Substitutions in a minibinder against a Fic protein

The target is the filamentation induced by cAMP protein Fic, from Alphaproteobacteria.

Target sequence: MREHGEWEAWLDFFLTGVADTANQAFDAATRIVDLFKEDRERITTESDRAGSALRIYDLFQQNPFLTANQLVQKTGLSTPTVNAALADLERFGIVEEITGRKRGRVFSYRRYLAILSEGTDPLPTTA

Starting minibinder sequence: MNLSKEEVDKIIDILLDRQKPRFGFLKDKEIRQRIKDAYYESQHGDLAYFLIVNIIIDAMLNQ

Backbone model:
Amino acid sequence: MREHGEWEAWLDFFLTGVADTANQAFDAATRIVDLFKEDRERITTESDRAGSALRIYDLFQQNPFLTANQLVQKTGLSTPTVNAALADLERFGIVEEITGRKRGRVFSYRRYLAILSEGTDPLPTTA
Amino acid sequence: MNLSKEEVDKIIDILLDRQKPRFGFLKDKEIRQRIKDAYYESQHGDLAYFLIVNIIIDAMLNQ
Repeated sequence: MREHGEWEAWLDFFLTGVADTANQAFDAATRIVDLFKEDRERITTESDRAGSALRIYDLFQQNPFLTANQLVQKTGLSTPTVNAALADLERFGIVEEITGRKRGRVFSYRRYLAILSEGTDPLPTTA
Repeated sequence: MNLSKEEVDKIIDILLDRQKPRFGFLKDKEIRQRIKDAYYESQHGDLAYFLIVNIIIDAMLNQ
């Protein structure tokens, strides 16, 4: 009985750690799917170029960091078309440019990254 | 303290079974195996978390 209780206590400790990782993944995925529905609905409803905007948006669902050149290569859309679609996604608050003034501008799916990073959970630097 | 692959596999099955009432697609053995494979390929860590998140998202969107 004693040895069984000590063994179960160790298993509870280990299972709690693995369960927290799994629960975080399920919770994150649920929130991300809800985010994807919200953002897709907004693009569909509010973009004057919803077709091209949705095509590049679908790529951001697969990879939350993309350059304009990667979007051109992956979609086959012209550079002006990709840039116009990116401008819509920025206007809706879905993506943001993170590189500033350097060539090879990188855009990020900000809310998607925020939800993902909660599962890795370094304490944020506070002001 | 390293667990054997069989011990980790049983633990993952227990965890997925606890989530089945909320996520019915976890009855699918192929989806369960993809989650296990992601865990093993990532060598248990933040990469496992990201891969598992993507597997779950894909399963939810294809329901």

All structures and binding outcomes here are computed, not measured.

The first trial changes the binder's loop residue L26 and its helix 3 residue D46. Their contacts are unknown, since the starting design cannot be placed reliably on the target. How would you characterise the impact of L26E+D46E on the bound state? The modelled bound state is destabilised. The variant has no dependable pose either, so contacts cannot explain why.

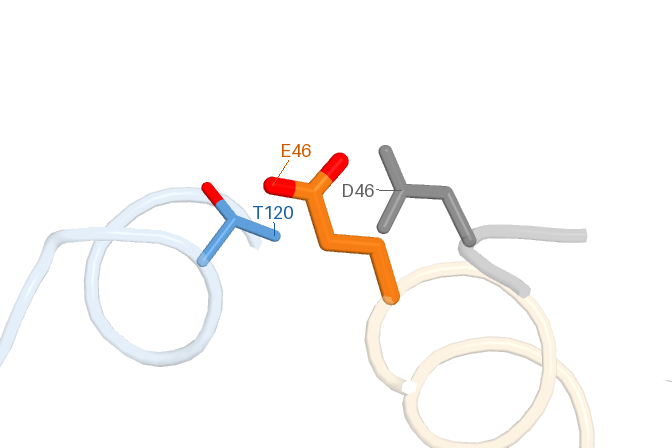
D46E is shown near target T120, with the old side chain in gray, the new one in orange and the target in blue. Only one of the repeated predictions is pictured each time, with dashes for its possible hydrogen bonds; the text counts only contacts that most of the models share.

Binder L26, along with N54 and L61 in helix 3, has no established partners. Judge the L26F+N54K+L61N variant: does predicted binding drop? Yes, it drops. The placement stays uncertain, and no single substitution can be blamed.

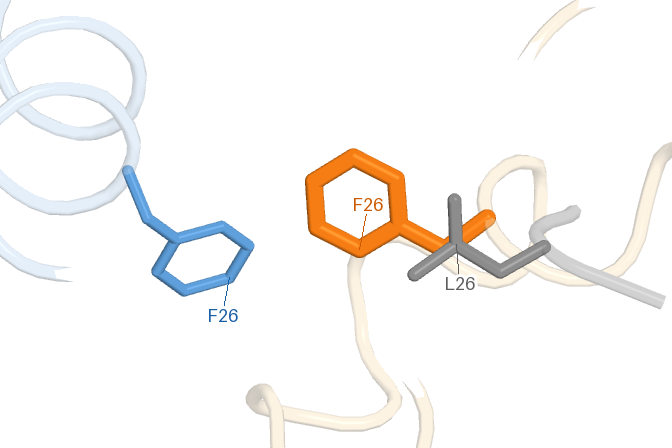
Binder substitution L26F is shown with target F26.

The binder's L3 and F23 lie in loops and Y49 in helix 3, all with unresolved contacts. Does L3S+F23M+Y49L compromise binding relative to the running best? Yes, it is predicted to. Two aromatic rings and a leucine are replaced, but no reliable structure shows which loss matters.

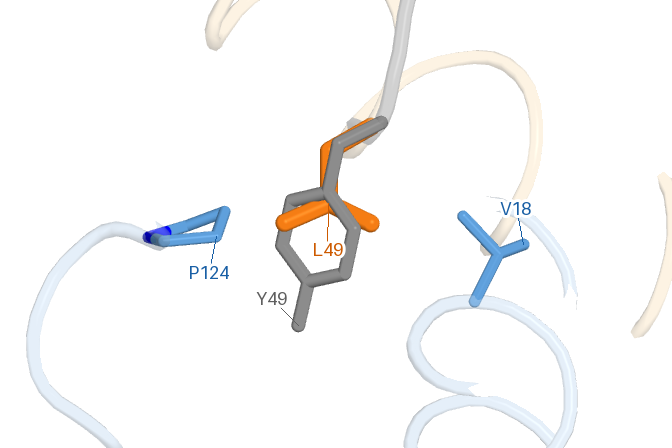
Y49L is shown with target V18 and P124, the old binder laid onto the new pose.

Binder Y49, its partners still unknown, now loses only its hydroxyl group. True or false: Y49F would cost the binder some of its binding. True, predicted binding is lost. The hydroxyl may donate a useful hydrogen bond, though the pose is too uncertain to confirm it.

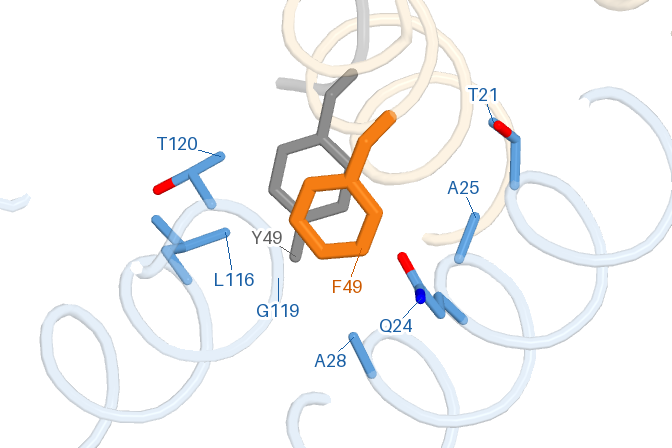
Y49F is shown among target Q24, A25, A28, L116 and T120.

Binder loop residue F23, also without known contacts, is now changed alone. What change in predicted affinity results from F23M? Predicted affinity falls. A flexible methionine may be a poor stand-in for a flat ring, but there is no trustworthy pose to check.

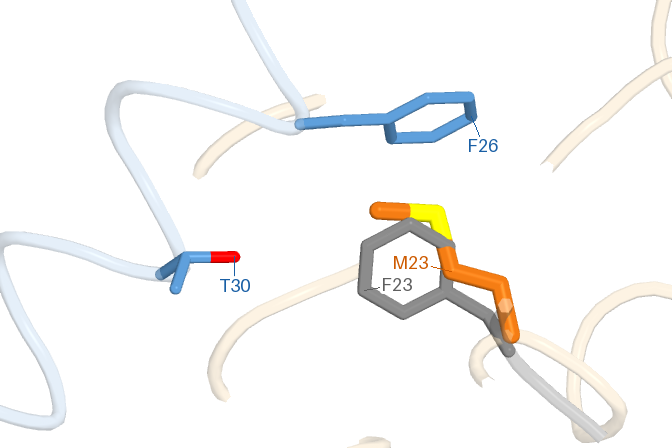
F23M is shown with target F26 and T30.

Binder I57 sits in helix 3, with its target neighbours undetermined. How does I57Y affect the bound state? The computed bound state is destabilised. Tyrosine is bulkier and more polar than isoleucine, and either property could be responsible, since the docking remains unclear.

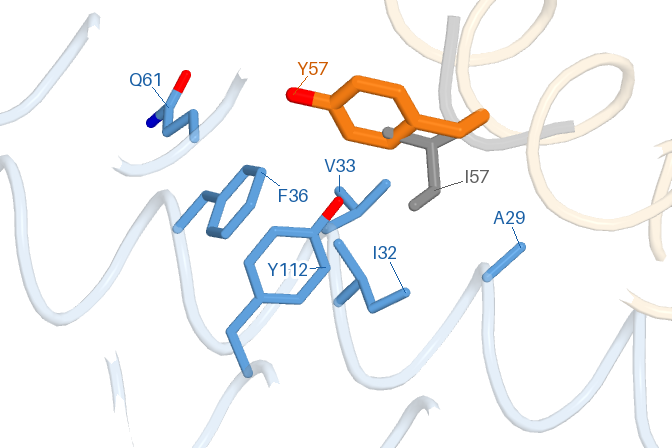
I57Y is shown with target A29, I32, V33, F36 and Y112.

The adjacent binder residue, I56, likewise has no assigned contacts. Judge the I56W variant: does binding to the target drop? Yes, it drops in the prediction. The large indole may be hard to accommodate, although no firm placement supports that guess. The starting design is still the running best.

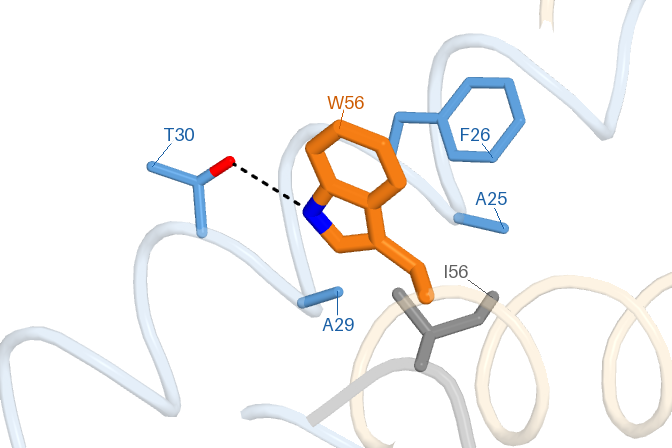
I56W is shown with target A25, F26, A29 and T30.

Binder D46 and V53 both lie in helix 3, with no settled partners. Does D46N+V53T compromise binding relative to the running best? No, it is a predicted improvement, and both substitutions are carried forward.

The binder now has a defined pose. N46 rests against target T120 and hydrogen bonds to the backbone of D121, while T53 nestles among target A25, A28, A29 and L116. Asparagine removes a negative charge near the acidic D121 and can donate a hydrogen bond, whereas threonine keeps valine's compact shape beside small alanines. Either substitution, or both, could account for the gain.

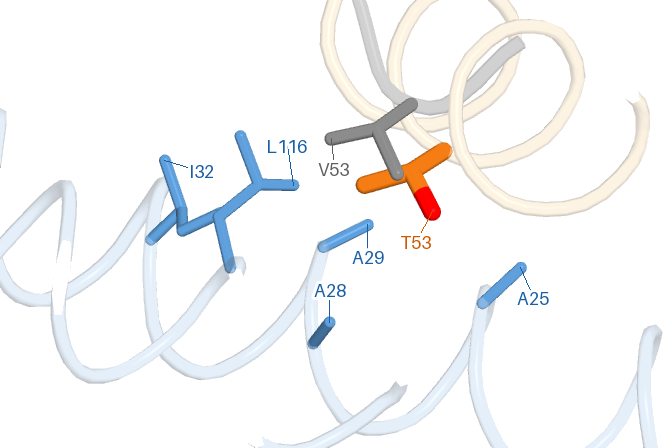
V53T is shown with target A25, A28, A29, I32 and L116.

In the running best, binder L16 in helix 1 and F23 in the following loop both touch target F26. True or false: L16F+F23Y would cost some binding. True, the model predicts a loss. The pose also becomes unreliable. Enlarging two residues around one target ring may crowd it, but this trial cannot separate their effects.

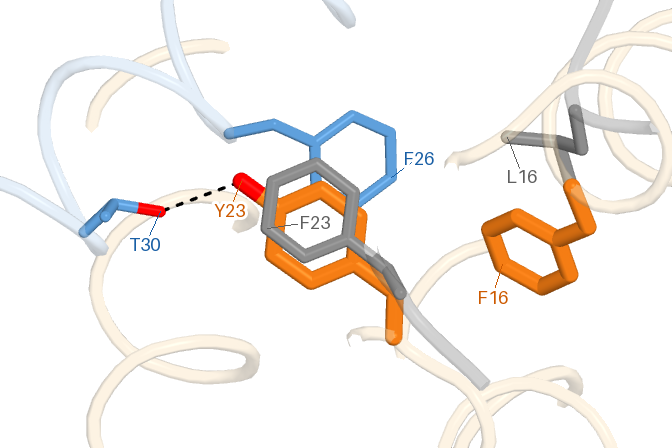
F23Y and L16F are shown with target F26 and T30.

Binder R22, in helix 1, only grazes target T30. Binder F23 leans on target F26, and N46 engages target T120 and the D121 backbone. What happens to predicted affinity with R22L+F23I+N46E? It falls sharply, and the binder can no longer be placed with confidence. Glutamate brings negative charge back near target D121, and isoleucine removes an aromatic partner of F26. Both are plausible causes, and R22L may contribute too.

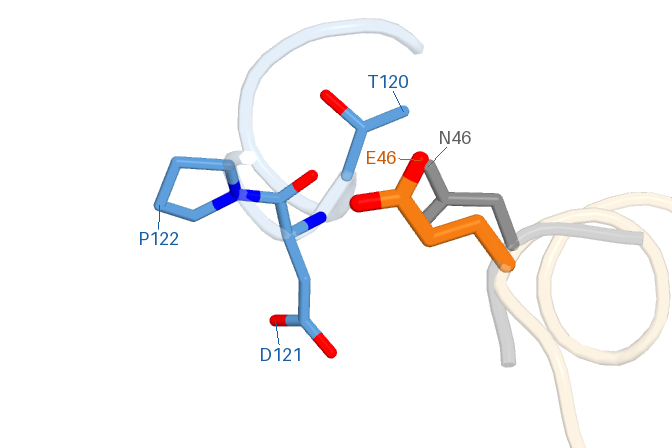
N46E is shown with target T120, D121 and P122, the variant laid onto the earlier design's pose.

Binder L16, which meets target F26 from helix 1, is now changed by itself. How would you characterise the impact of L16F on the bound state? The predicted bound state is destabilised, and its geometry becomes uncertain. L16F is therefore unfavourable even without F23Y, perhaps because the space beside F26 fits leucine better than a rigid ring.

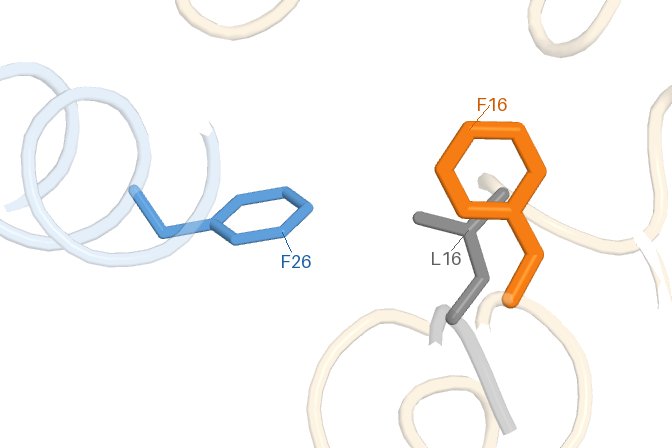
L16F is shown with target F26.

Binder Q19, in helix 1, hydrogen bonds to target N23 and lies against F26. Judge the Q19R variant: does predicted binding drop? No, it climbs, and Q19R joins the running best.

R19 keeps both interactions and also packs against N23. Elsewhere, binder L3 gains contact with target W7. Arginine's longer chain probably offers more packing surface while its tip still donates the hydrogen bond.

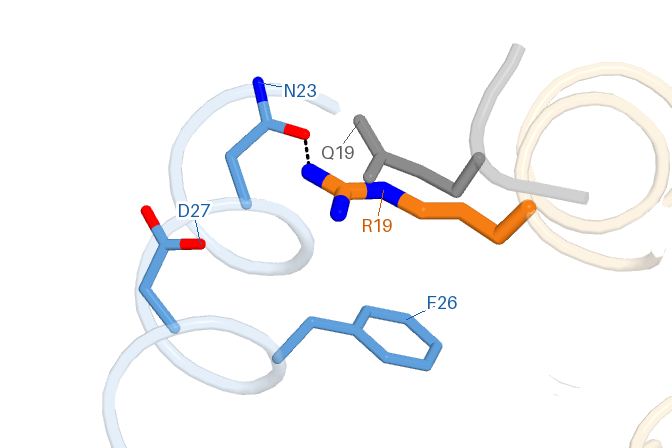
Q19R is shown with target N23, F26 and D27.

Binder G45, in helix 3, makes no consistent contact with the target. Does G45F compromise binding relative to the running best? No, it is a large predicted improvement, and it is kept.

F45 lies against target F13, F14, G17 and V18. Because G17 has no side chain, it likely leaves a hollow among these hydrophobic neighbours that the new ring can fill. Replacing glycine may also steady the binder's helix.

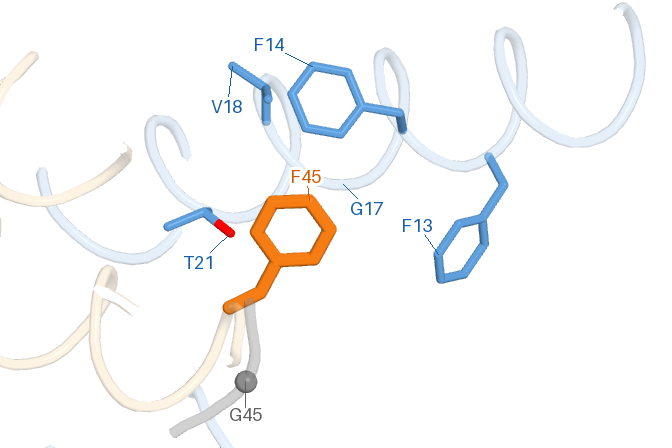
G45F is shown with target F13, F14, G17, V18 and T21.

In binder helix 1, V8 touches target F14 and I14 has no lasting target contact. In helix 3, I56 meets target A25, F26 and A29. True or false: V8I+I14E+I56L would cost some binding. False; the design gains predicted binding, and all three substitutions are carried forward.

I8 and L56 keep their predecessors' partners, and E14 stays clear of the target. Binder M1 loses its contact with target W10, as T53 does with target A25. The contacts do not explain the gain. A subtly better fit or a more polar outer surface might, but no one substitution can be credited.

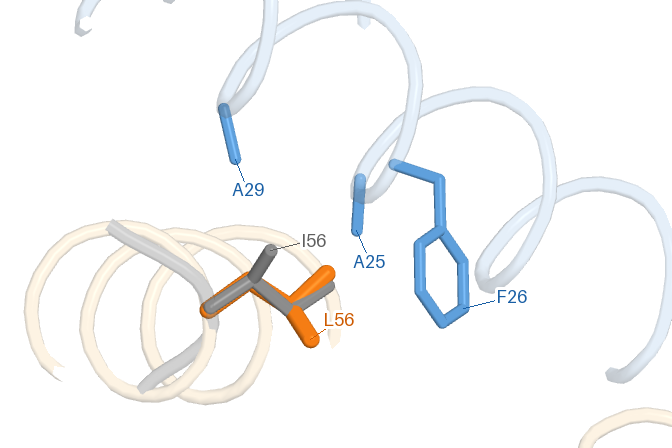
I56L is shown with target A25, F26 and A29.

Binder I8 sits against target F14 from helix 1. What change in predicted affinity results from I8Y? Predicted affinity falls, so I8 stays. Y8 still reaches F14, but binder N46 no longer packs against target D121. The larger side chain may shift the binder enough to loosen that contact.

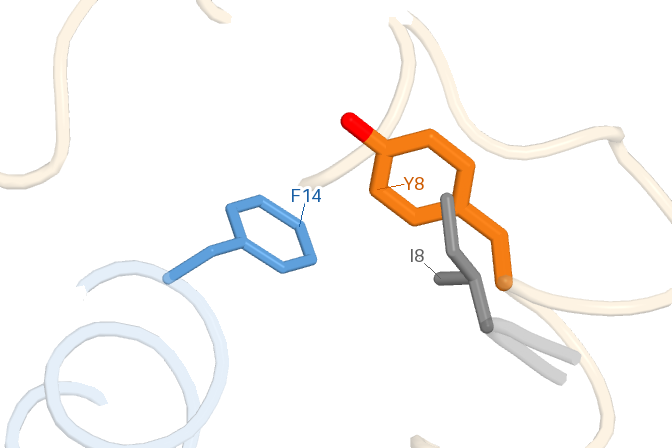
I8Y is shown with target F14.

Binder loop residue F23 rests on target F26. How does F23K affect the bound state? The modelled bound state is strongly destabilised, and no reliable pose remains. Lysine replaces a nonpolar ring with a flexible, charged chain. Since methionine also fares worse, as do the combinations containing tyrosine or isoleucine, this position seems to prefer phenylalanine itself.

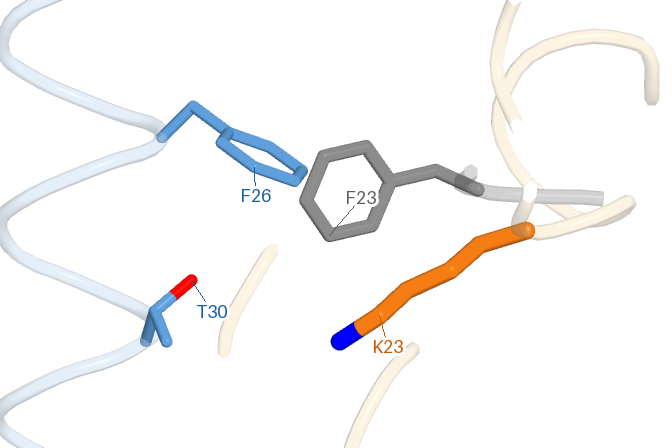
F23K is shown with target F26 and T30.

The best design overall is V8I+I14E+Q19R+G45F+D46N+V53T+I56L. It is predicted to bind far better than the start, with a confidently modelled interface.

Final sequence: MNLSKEEIDKIIDELLDRRKPRFGFLKDKEIRQRIKDAYYESQHFNLAYFLITNILIDAMLNQ

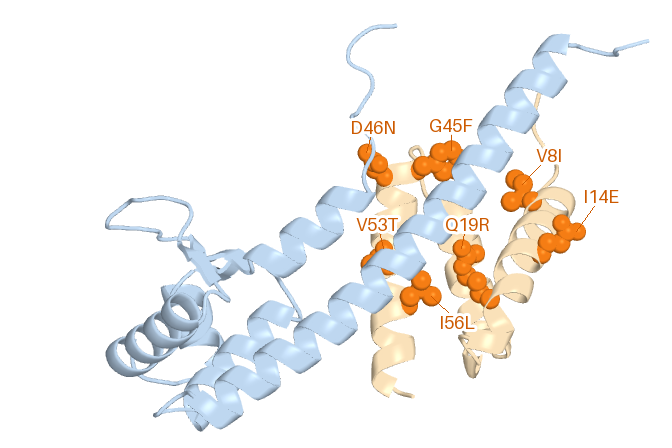
The whole final complex is shown with the target in pale blue, the binder in pale orange and the side chains that differ from the start as orange spheres.

What does this target want from a binder? The predictions favor hydrophobic coverage of its helical surface from W7 to F36. Binder L3, I8, I11 and L15 cover the stretch from target W7 to A19, and a phenylalanine at binder position 45, over target G17, gives the clearest single gain. Target F26 is surrounded by binder L16, R19, F23, L26 and L56. Further along, compact T53 meets target A28, A29 and L116, while binder I57, M60 and L61 cover the stretch from target A29 to F36.

The predictions also favor hydrogen bond donors alongside this packing. Binder R19 bonds to target N23, while binder N46, Y49 and Y39 bond to the target backbone: N46 at D121, Y49 at L116, and Y39 at V18 and A22.

They disfavor replacing binder F23, especially with lysine, and placing aromatic bulk at binder positions 8 or 16. On the less certain evidence of the starting design, they also disfavor large rings at positions 56 and 57 and loss of the Y49 hydroxyl. An acidic residue at binder position 46 looks worth avoiding too, although that position changes only alongside others.